The target was a sugar metabolism transcriptional regulator from Pseudomonadota, possibly a single domain of it.

Target sequence: MILSELRDYLKTNQRAALIDLSHRFDADPDALRGMLDKWVAKGKVEKLPQGSPCGGGCCKCDPATTEIYEWVG

Starting antibody Fv, numbered sequentially along each chain: VH: QVQLQQWGAGLLKPSETLSLTCAVYGGSLSNSIWSWIRQPPGKGLEWIGEIFDDRDTDYNPSLKSRVTISVDTSKNQFSLKLSSVTAADTAVYYCARTAFVSTGLAISNWGQGTLVTVSS VL: DVVMTQSPLSLPVTPGEPASISCRSSQSLLSSNGRTLLDWYLQKPGQSPQLLIYLASKRASGVPDRFSGSGSGTDFTLKISRVEAEDVGVYYCMQSHVLPLTFGQGTKVEIK

Backbone model:
């Protein structure tokens, strides 16, 4: 379980796409969604509206289909 | 498999501080969520709060900052302190572990429970 | 806080018969990721609670397939297809969609 690593990455980078998190942590996107649901429930992370920009990182995915998470804690 | 063993004083007077400890066996404190849940006699379950292995804590607002959950990594233990107790705090207290069960988070392990009675 | 309401609160059963427990939440338990954040726990007499069902419908390891969970949104059901004597105890639903985590009042299942 990578709950702390996921939180720390989002805290440092502020925004991340789910696909980039999946590649970085070598983790199934559905497992990551489950972990992210916990950080959202704790008020530390939010799922951004569809089409939100990826932030300062390199994001090559279609913004209309990319799931983006933001640190809000 | 992960097992939880808990202990602490079972009888308190009003205004004292409840203090319970939970030892974790068969696993590390890291990468799990550690919680306290209580059950007044004959009543339902109430979530007290939780700590994530690096002191990221969340508490039930109903306990209004009387609660502190902390970790001692050197002993592989976590603890509950509840200050200024009253008779309303009489309950069985459980320590618990939240972890992934396949693809979902759930409370997968519970301690044996400790009855704490606050005298009137 | 999300209020969880169970019915019935007491459920006497005859062994071999089915049982059904309802749980309702005061707001949707559907996460932004389409996951339903509702769990079921059983507390057998004299024991700590144990996980039965997570994500509304998934059985925890070692839980017999006579237990099934269903529902979405705010309306959830736990079914026991054929009650056995070892199934007695208090059943709780719990939501994990928002903090604080909240439980239903419990449904006491007992043998008639």
């Amino acid at each position: 379980m990578i709950l702390s690593e996921l939180r720390d990455y989002l805290k440092t980078n502020q925004r991340a796409a789910l696909i980039d998190l999946s590649h970085r942590f070598d983790a199934d996107p559905d497992a990551l969604r489950g972990m992210l649901d916990k950080w959202v429930a704790k008020g530390k992370v939010e799922k951004l509206p569809q089409g939100s920009p990826c932030g300062g990182g390199c994001c090559k995915c279609d913004p209309a289909t990319t799931e983006i998470y933001e640190w809000v804690g | 498999q992960v097992q939880l063993q808990q202990w602490g004083a079972g009888l308190l007077k009003p205004s004292e501080t409840l203090s319970l400890t939970c030892a974790v066996y068969g696993g590390s404190l890291s990468n799990s969520i550690w919680s306290w849940i209580r059950q007044p006699p004959g009543k339902g379950l109430e979530w007290i709060g939780e700590i994530f292995d690096d002191r990221d804590t969340d508490y039930n607002p109903s306990l209004k900052s009387r609660v502190t959950i902390s970790v001692d990594t050197s002993k592989n233990q976590f603890s509950l302190k509840l200050s200024s107790v009253t008779a309303a705090d009489t309950a069985v207290y459980y320590c618990a572990r939240t972890a992934f069960v396949s693809t979902g988070l759930a409370i997968s392990n519970w301690g044996q429970g400790t009855l704490v009675t606050v005298s009137s | 806080d999300v209020v969880m309401t169970q019915s019935p609160l007491s459920l006497p059963v005859t062994p071999g018969e089915p049982a059904s427990i309802s749980c309702r939440s005061s707001q949707s338990l559907l996460s932004s990721n389409g996951r339903t954040l509702l769990d079921w726990y059983l507390q057998k007499p004299g024991q700590s609670p144990q996980l039965l069902i997570y994500l509304a419908s998934k059985r925890a390891s070692g839980v017999p397939d006579r237990f099934s969970g269903s529902g979405s949104g705010t309306d959830f059901t736990l079914k026991i297809s054929r009650v056995e004597a070892e199934d007695v105890g208090v059943y709780y639903c719990m939501q994990s969609h928002v903090l604080p985590l909240t439980f239903g009042q419990g449904t006491k299942v007992e043998i008639k």

All structures and binding outcomes described here were computed, and none was measured in an assay.

The first design had aspartate in place of light-chain Asn33, and it ranked far worse than the starting antibody. The asparagine, in CDR-L1, had packed against target Arg33 and hydrogen-bonded to target Asp37, Lys47 and Tyr69. The mutant could not be placed reliably, but exchanging a hydrogen-bond donor for a negative charge beside Asp37 was plausibly to blame.

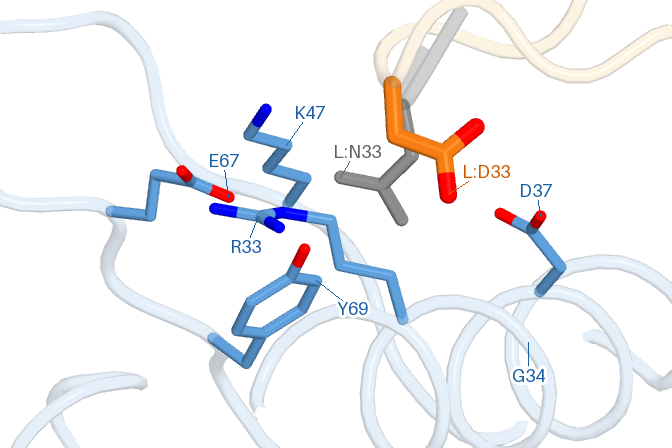
Aspartate in place of light-chain Asn33, overlaid on the earlier pose near Arg33, Asp37, Lys47 and Tyr69, with the old side chain gray, the new one orange and target residues blue. In every panel, a dashed line is a polar contact in that particular model; only those that persist from model to model count as bonds in the text.

Glutamate in place of heavy-chain Asp53 gave a predicted gain and became the incumbent. The aspartate, in CDR-H2, had only grazed target Ser4, and the glutamate made no lasting contact. Elsewhere, heavy-chain Thr103 settled against target Asp30 and Ala31, and light-chain Leu99 formed a backbone hydrogen bond with target Ala41, while heavy-chain contacts from Asn31 to target Ser4 and from Phe52 to target Ser4 and Arg7 disappeared. Any benefit therefore seemed indirect.

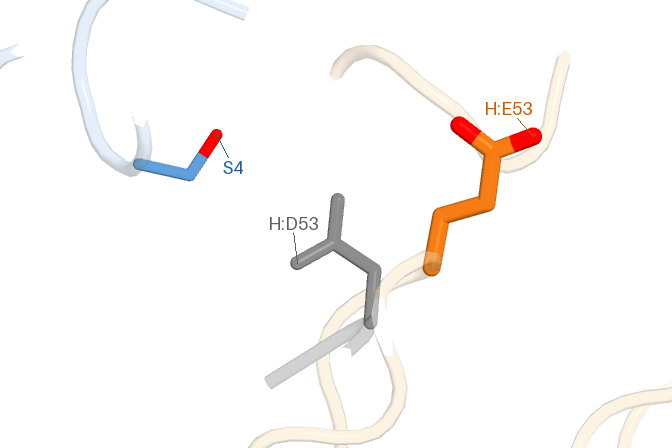
Glutamate in place of heavy-chain Asp53, with target Ser4.

Tried on this new background, aspartate in place of light-chain Asn33 scored below the incumbent. It formed a salt bridge with target Lys47 and kept the hydrogen bond to Tyr69, but lay close to the like charges of Asp37 and Glu67. Light-chain Ser31 and Ser32 also lost their hydrogen bonds to the target. Repulsion probably outweighed the new ion pair.

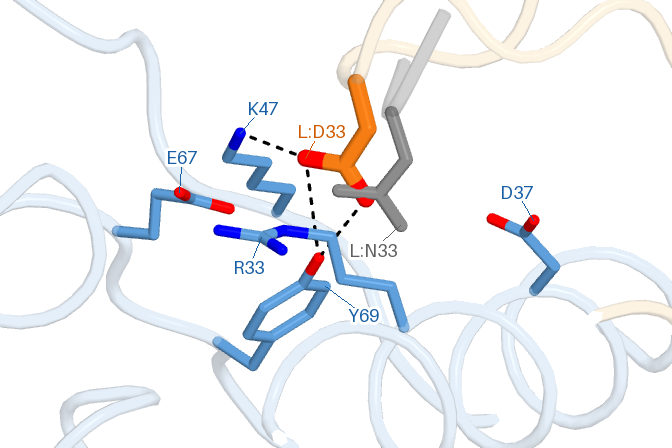
Aspartate in place of light-chain Asn33, with target Asp37, Lys47, Glu67 and Tyr69.

A design with leucine in place of heavy-chain Phe100 and threonine in place of heavy-chain Gly104 ranked better, and both CDR-H3 mutations were carried forward. The phenylalanine had packed on target Gly34 and Met35, whereas the leucine only brushed Ala31 and Met35. The threonine lightly touched target Gly34, where glycine had made no steady contact, and heavy-chain Leu105 gained packing on target Leu3. A branched residue might have steadied the loop, though this design could not separate the mutations.

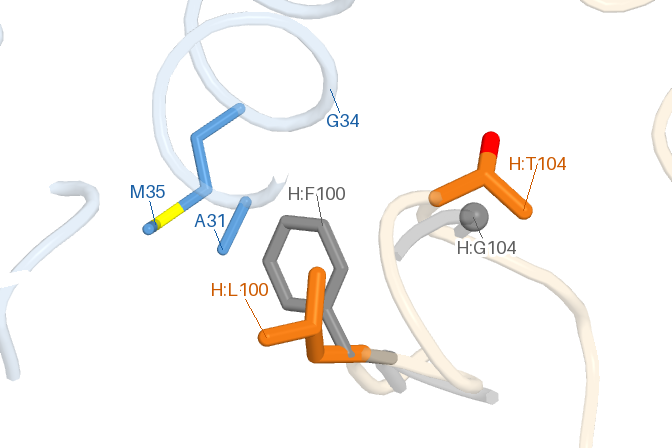
Leucine in place of heavy-chain Phe100 and threonine in place of Gly104, with target Ala31, Gly34 and Met35.

Restoring phenylalanine in place of heavy-chain Leu100 left the ranking about the same, and leucine was retained. The ring packed on target Met35 again, but heavy-chain Leu105 lost its contact with target Leu3. Since the reversal cost little, Thr104 was the likelier source of the preceding gain.

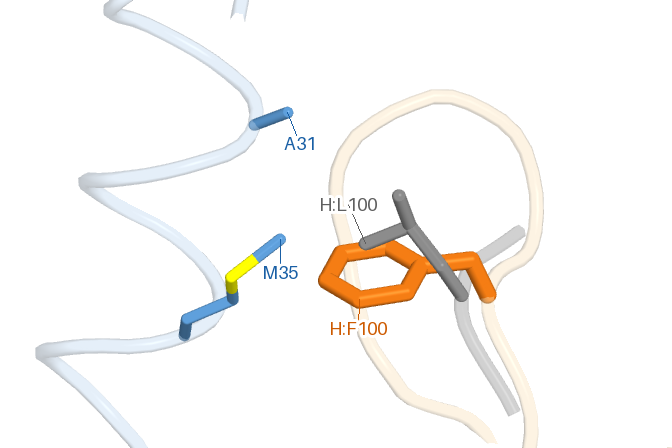
Phenylalanine in place of heavy-chain Leu100, with target Ala31 and Met35.

With asparagine in place of heavy-chain Glu50 and phenylalanine in place of heavy-chain Asp54, the antibody was far less likely to bind, by the model. In the incumbent, these CDR-H2 acids formed salt bridges, Glu50 with target Lys38 and Lys42, and Asp54 with target Arg7. No dependable pose emerged. Removing charges that complemented this basic surface was a likely cause, though neither mutation could be singled out.

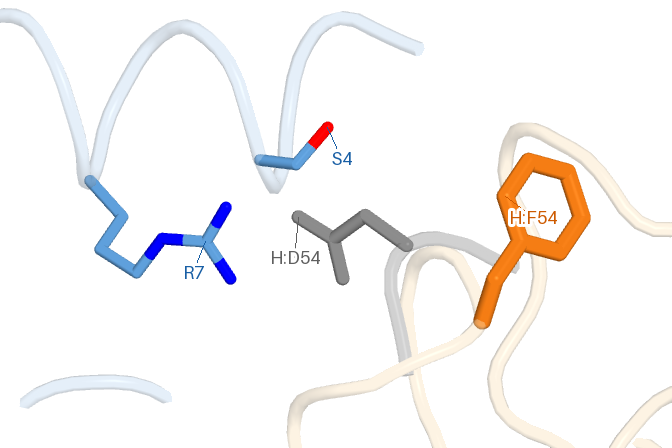
Phenylalanine in place of heavy-chain Asp54, overlaid on the earlier pose near target Ser4 and Arg7.

Glutamine in place of both heavy-chain Glu50 and light-chain Leu99 brought a large predicted loss. Gln50 merely grazed target Lys38, and the bridges from that position were gone. In CDR-L3, Gln99 gave up leucine's packing on target Lys42 and its backbone hydrogen bond to Ala41. Heavy-chain Asp56 picked up a salt bridge with Lys42, apparently too little compensation.

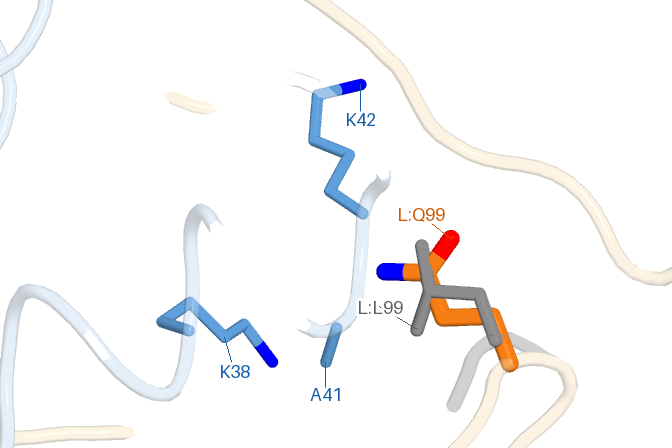
Glutamine in place of light-chain Leu99, with target Lys38, Ala41 and Lys42.

Leucine in place of light-chain Ser31 scored level with the incumbent and was not adopted. Packing on target Asp37 replaced a hydrogen bond to it. Light-chain Ser32 lost hold of target Lys47 while light-chain Asn33 gained packing there, so the changes may have balanced.

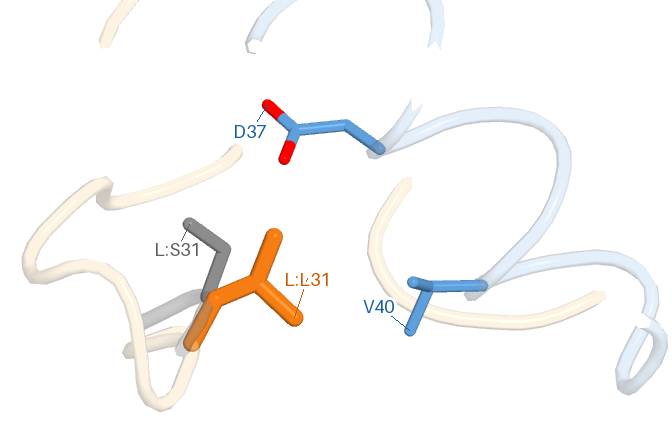
Leucine in place of light-chain Ser31, with target Asp37 and Val40.

The design carrying leucine in place of heavy-chain Phe52 and asparagine in place of light-chain His97 scored above the incumbent and replaced it. Phe52 had packed on target Leu3, Trp39 and Lys42, and the smaller leucine kept only Trp39. Position 97 scarcely touched target Ala41 before or after. Light-chain Arg35 traded its salt bridge with target Asp37 for packing on Arg33 and a hydrogen bond to the backbone of Asp30. These contacts did not clearly explain the gain or assign it to either mutation.

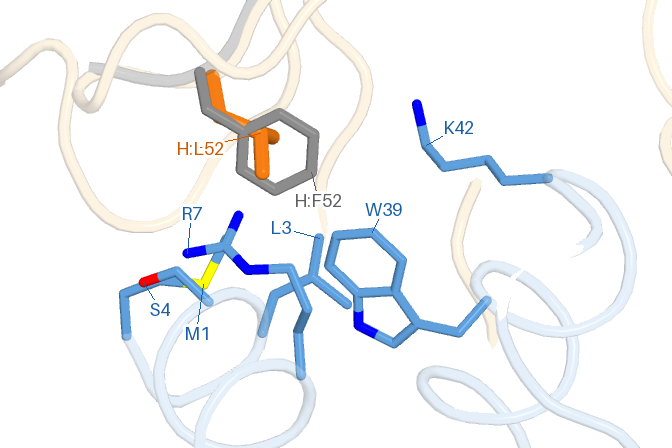
Leucine in place of heavy-chain Phe52, with target Leu3, Trp39 and Lys42.

On its own, glutamine in place of heavy-chain Glu50 ranked worse. The amide barely reached target Lys42, the bridges from position 50 vanished, and heavy-chain Ile33 lost its packing on target Lys38. Heavy-chain Asp56 again bridged to Lys42 without rescuing the design. Because glutamine is nearly the size of glutamate, the loss pointed to the charge itself.

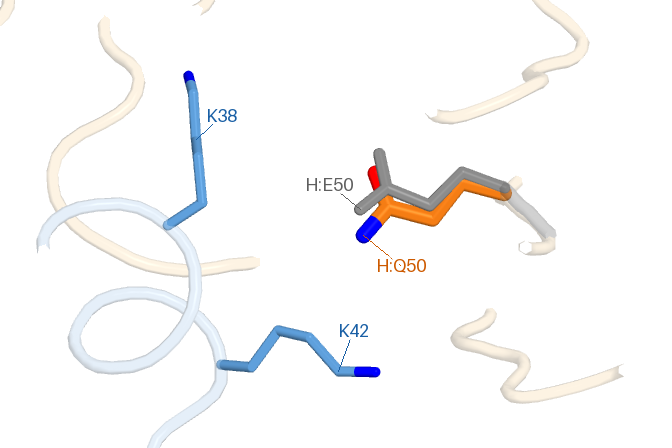
Glutamine in place of heavy-chain Glu50, with target Lys38 and Lys42.

Asparagine in place of light-chain Ser31 made no appreciable difference to the prediction, and serine stayed. The amide preserved the hydrogen bond to target Asp37, and light-chain Arg35 regained its salt bridge to that residue. As with leucine, the position appeared tolerant.

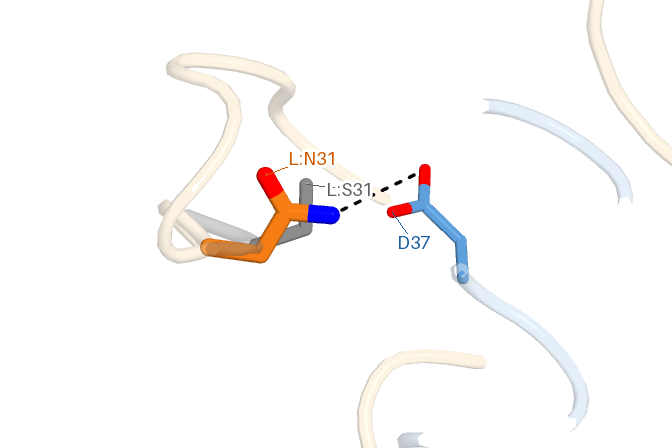
Asparagine in place of light-chain Ser31, with target Asp37.

Aspartate in place of heavy-chain Ser30, together with threonine in place of light-chain Ser32, ranked alongside the incumbent and was set aside. Position 30 remained at the fringe, hardly touching target Met1. The threonine kept serine's packing on target Lys47 and added a hydrogen bond involving the backbone. Heavy-chain Glu53 reached target Ser4, but heavy-chain Asn31 came away from target Met1, perhaps an even exchange.

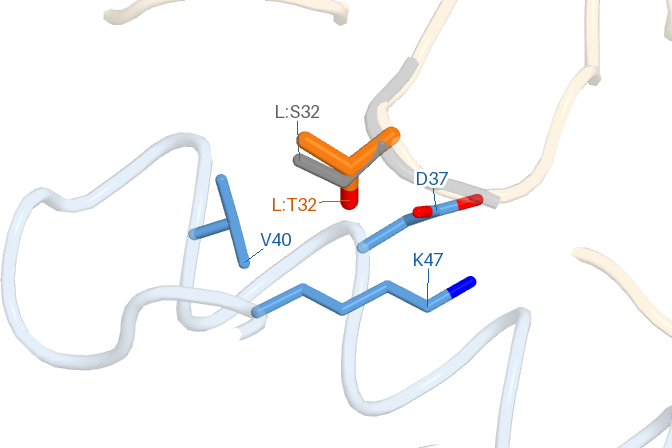
Threonine in place of light-chain Ser32, with target Asp37, Val40 and Lys47.

Neither a predicted gain nor a loss followed from alanine in place of heavy-chain Leu100 and tyrosine in place of light-chain Leu99, so the incumbent stood. Like leucine, the alanine hardly met the target. The tyrosine retained the backbone bond to target Ala41, packed on Lys38, Ala41 and Lys42, and hydrogen-bonded to Lys38. That bond may have offset the salt bridge that heavy-chain Glu50 lost to the same lysine.

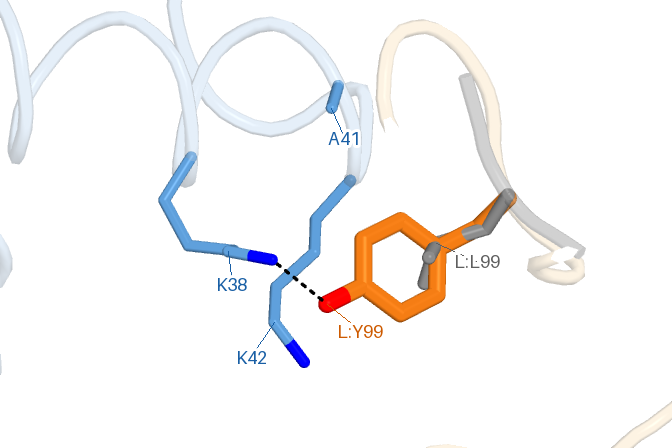
Tyrosine in place of light-chain Leu99, with target Lys38, Ala41 and Lys42.

Leucine in place of heavy-chain Ile33 and phenylalanine in place of heavy-chain Leu105 also scored about the same and were not kept. Both positions still packed on target Leu3 and Lys38, with the leucine extending to Lys42 and the ring to Gly34 and Met35. Heavy-chain Glu50 again lost its bridge to target Lys38, possibly cancelling the extra packing.

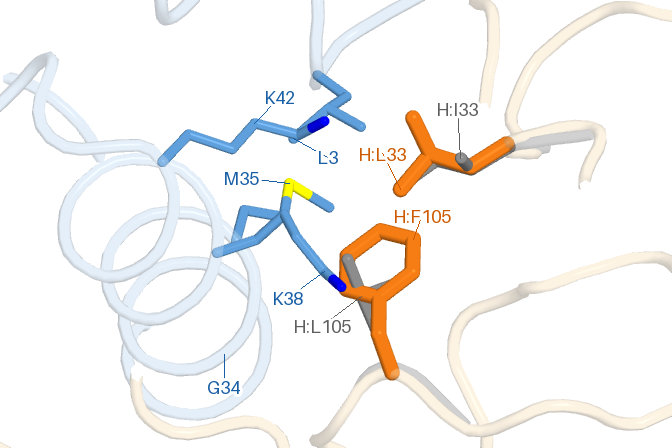
Phenylalanine in place of heavy-chain Leu105 and leucine in place of Ile33, with target Leu3, Gly34, Met35, Lys38 and Lys42.

Phenylalanine in place of light-chain Leu37, with isoleucine in place of light-chain Leu99, produced a predicted loss. Both preserved the old contacts, Phe37 with target Asp37 and Ile99 with target Ala41 and Lys42. However, light-chain Ser31 lost its hydrogen bond to target Asp37, and light-chain Arg35 its packing on target Arg33. The ring might have crowded CDR-L1, but neither mutation was tested alone.

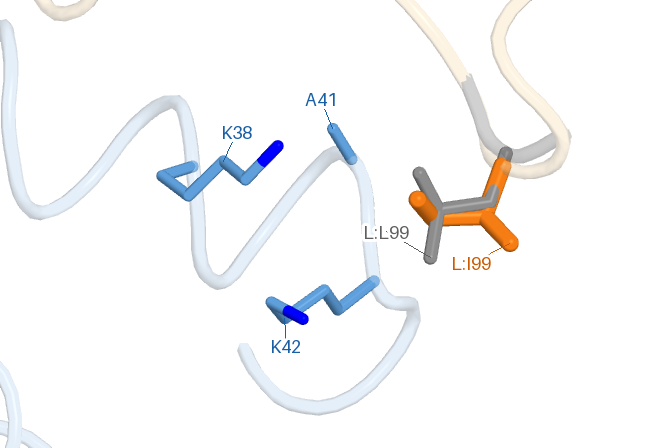
Isoleucine in place of light-chain Leu99, with target Lys38, Ala41 and Lys42.

The best design was thus the incumbent carrying heavy-chain Leu52, Glu53, Leu100 and Thr104 and light-chain Asn97. It ranked far better than the starting antibody, and its interface was predicted with confidence.

Final sequence: VH: QVQLQQWGAGLLKPSETLSLTCAVYGGSLSNSIWSWIRQPPGKGLEWIGEILEDRDTDYNPSLKSRVTISVDTSKNQFSLKLSSVTAADTAVYYCARTALVSTTLAISNWGQGTLVTVSS VL: DVVMTQSPLSLPVTPGEPASISCRSSQSLLSSNGRTLLDWYLQKPGQSPQLLIYLASKRASGVPDRFSGSGSGTDFTLKISRVEAEDVGVYYCMQSNVLPLTFGQGTKVEIK

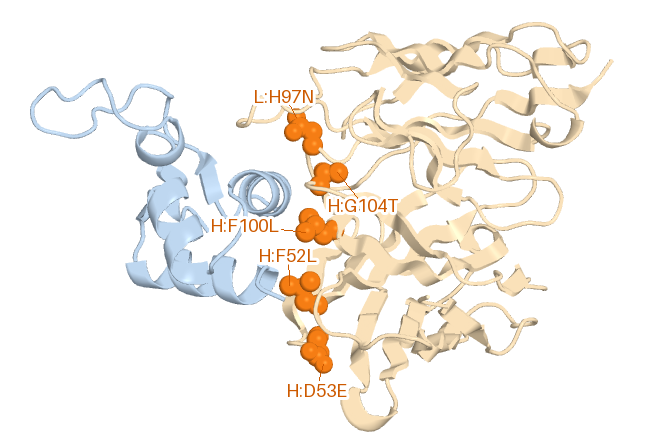
The whole final complex, with the target pale blue, the antibody pale orange and side chains that differ from the start as orange spheres.

Overall, the predictions favored an acidic CDR-H2 facing the target's basic residues, with heavy-chain Glu50 against Lys38 and Lys42, Asp58 against Lys42, and Asp54 and Asp56 against Arg7. Of these acids, only Glu50 was tested alone. They also favored a neutral amide at light-chain position 33, where asparagine could hydrogen-bond to the mixed charges of target Asp37 and Lys47 as well as to Tyr69.

Hydrophobic side chains supplied the packing, with heavy-chain Ile33 and Leu105 on target Leu3 and Lys38, heavy-chain Leu52 on target Trp39, and light-chain Leu99 on target Lys42. Threonine appeared preferable to glycine at heavy-chain position 104, while heavy-chain position 100 and light-chain position 31 were permissive, and added bulk brought no predicted gain. The changes to avoid, by the model, were neutralizing heavy-chain Glu50, placing an acid at light-chain position 33 and, less certainly, disturbing the light-chain leucines at 37 and 99 together.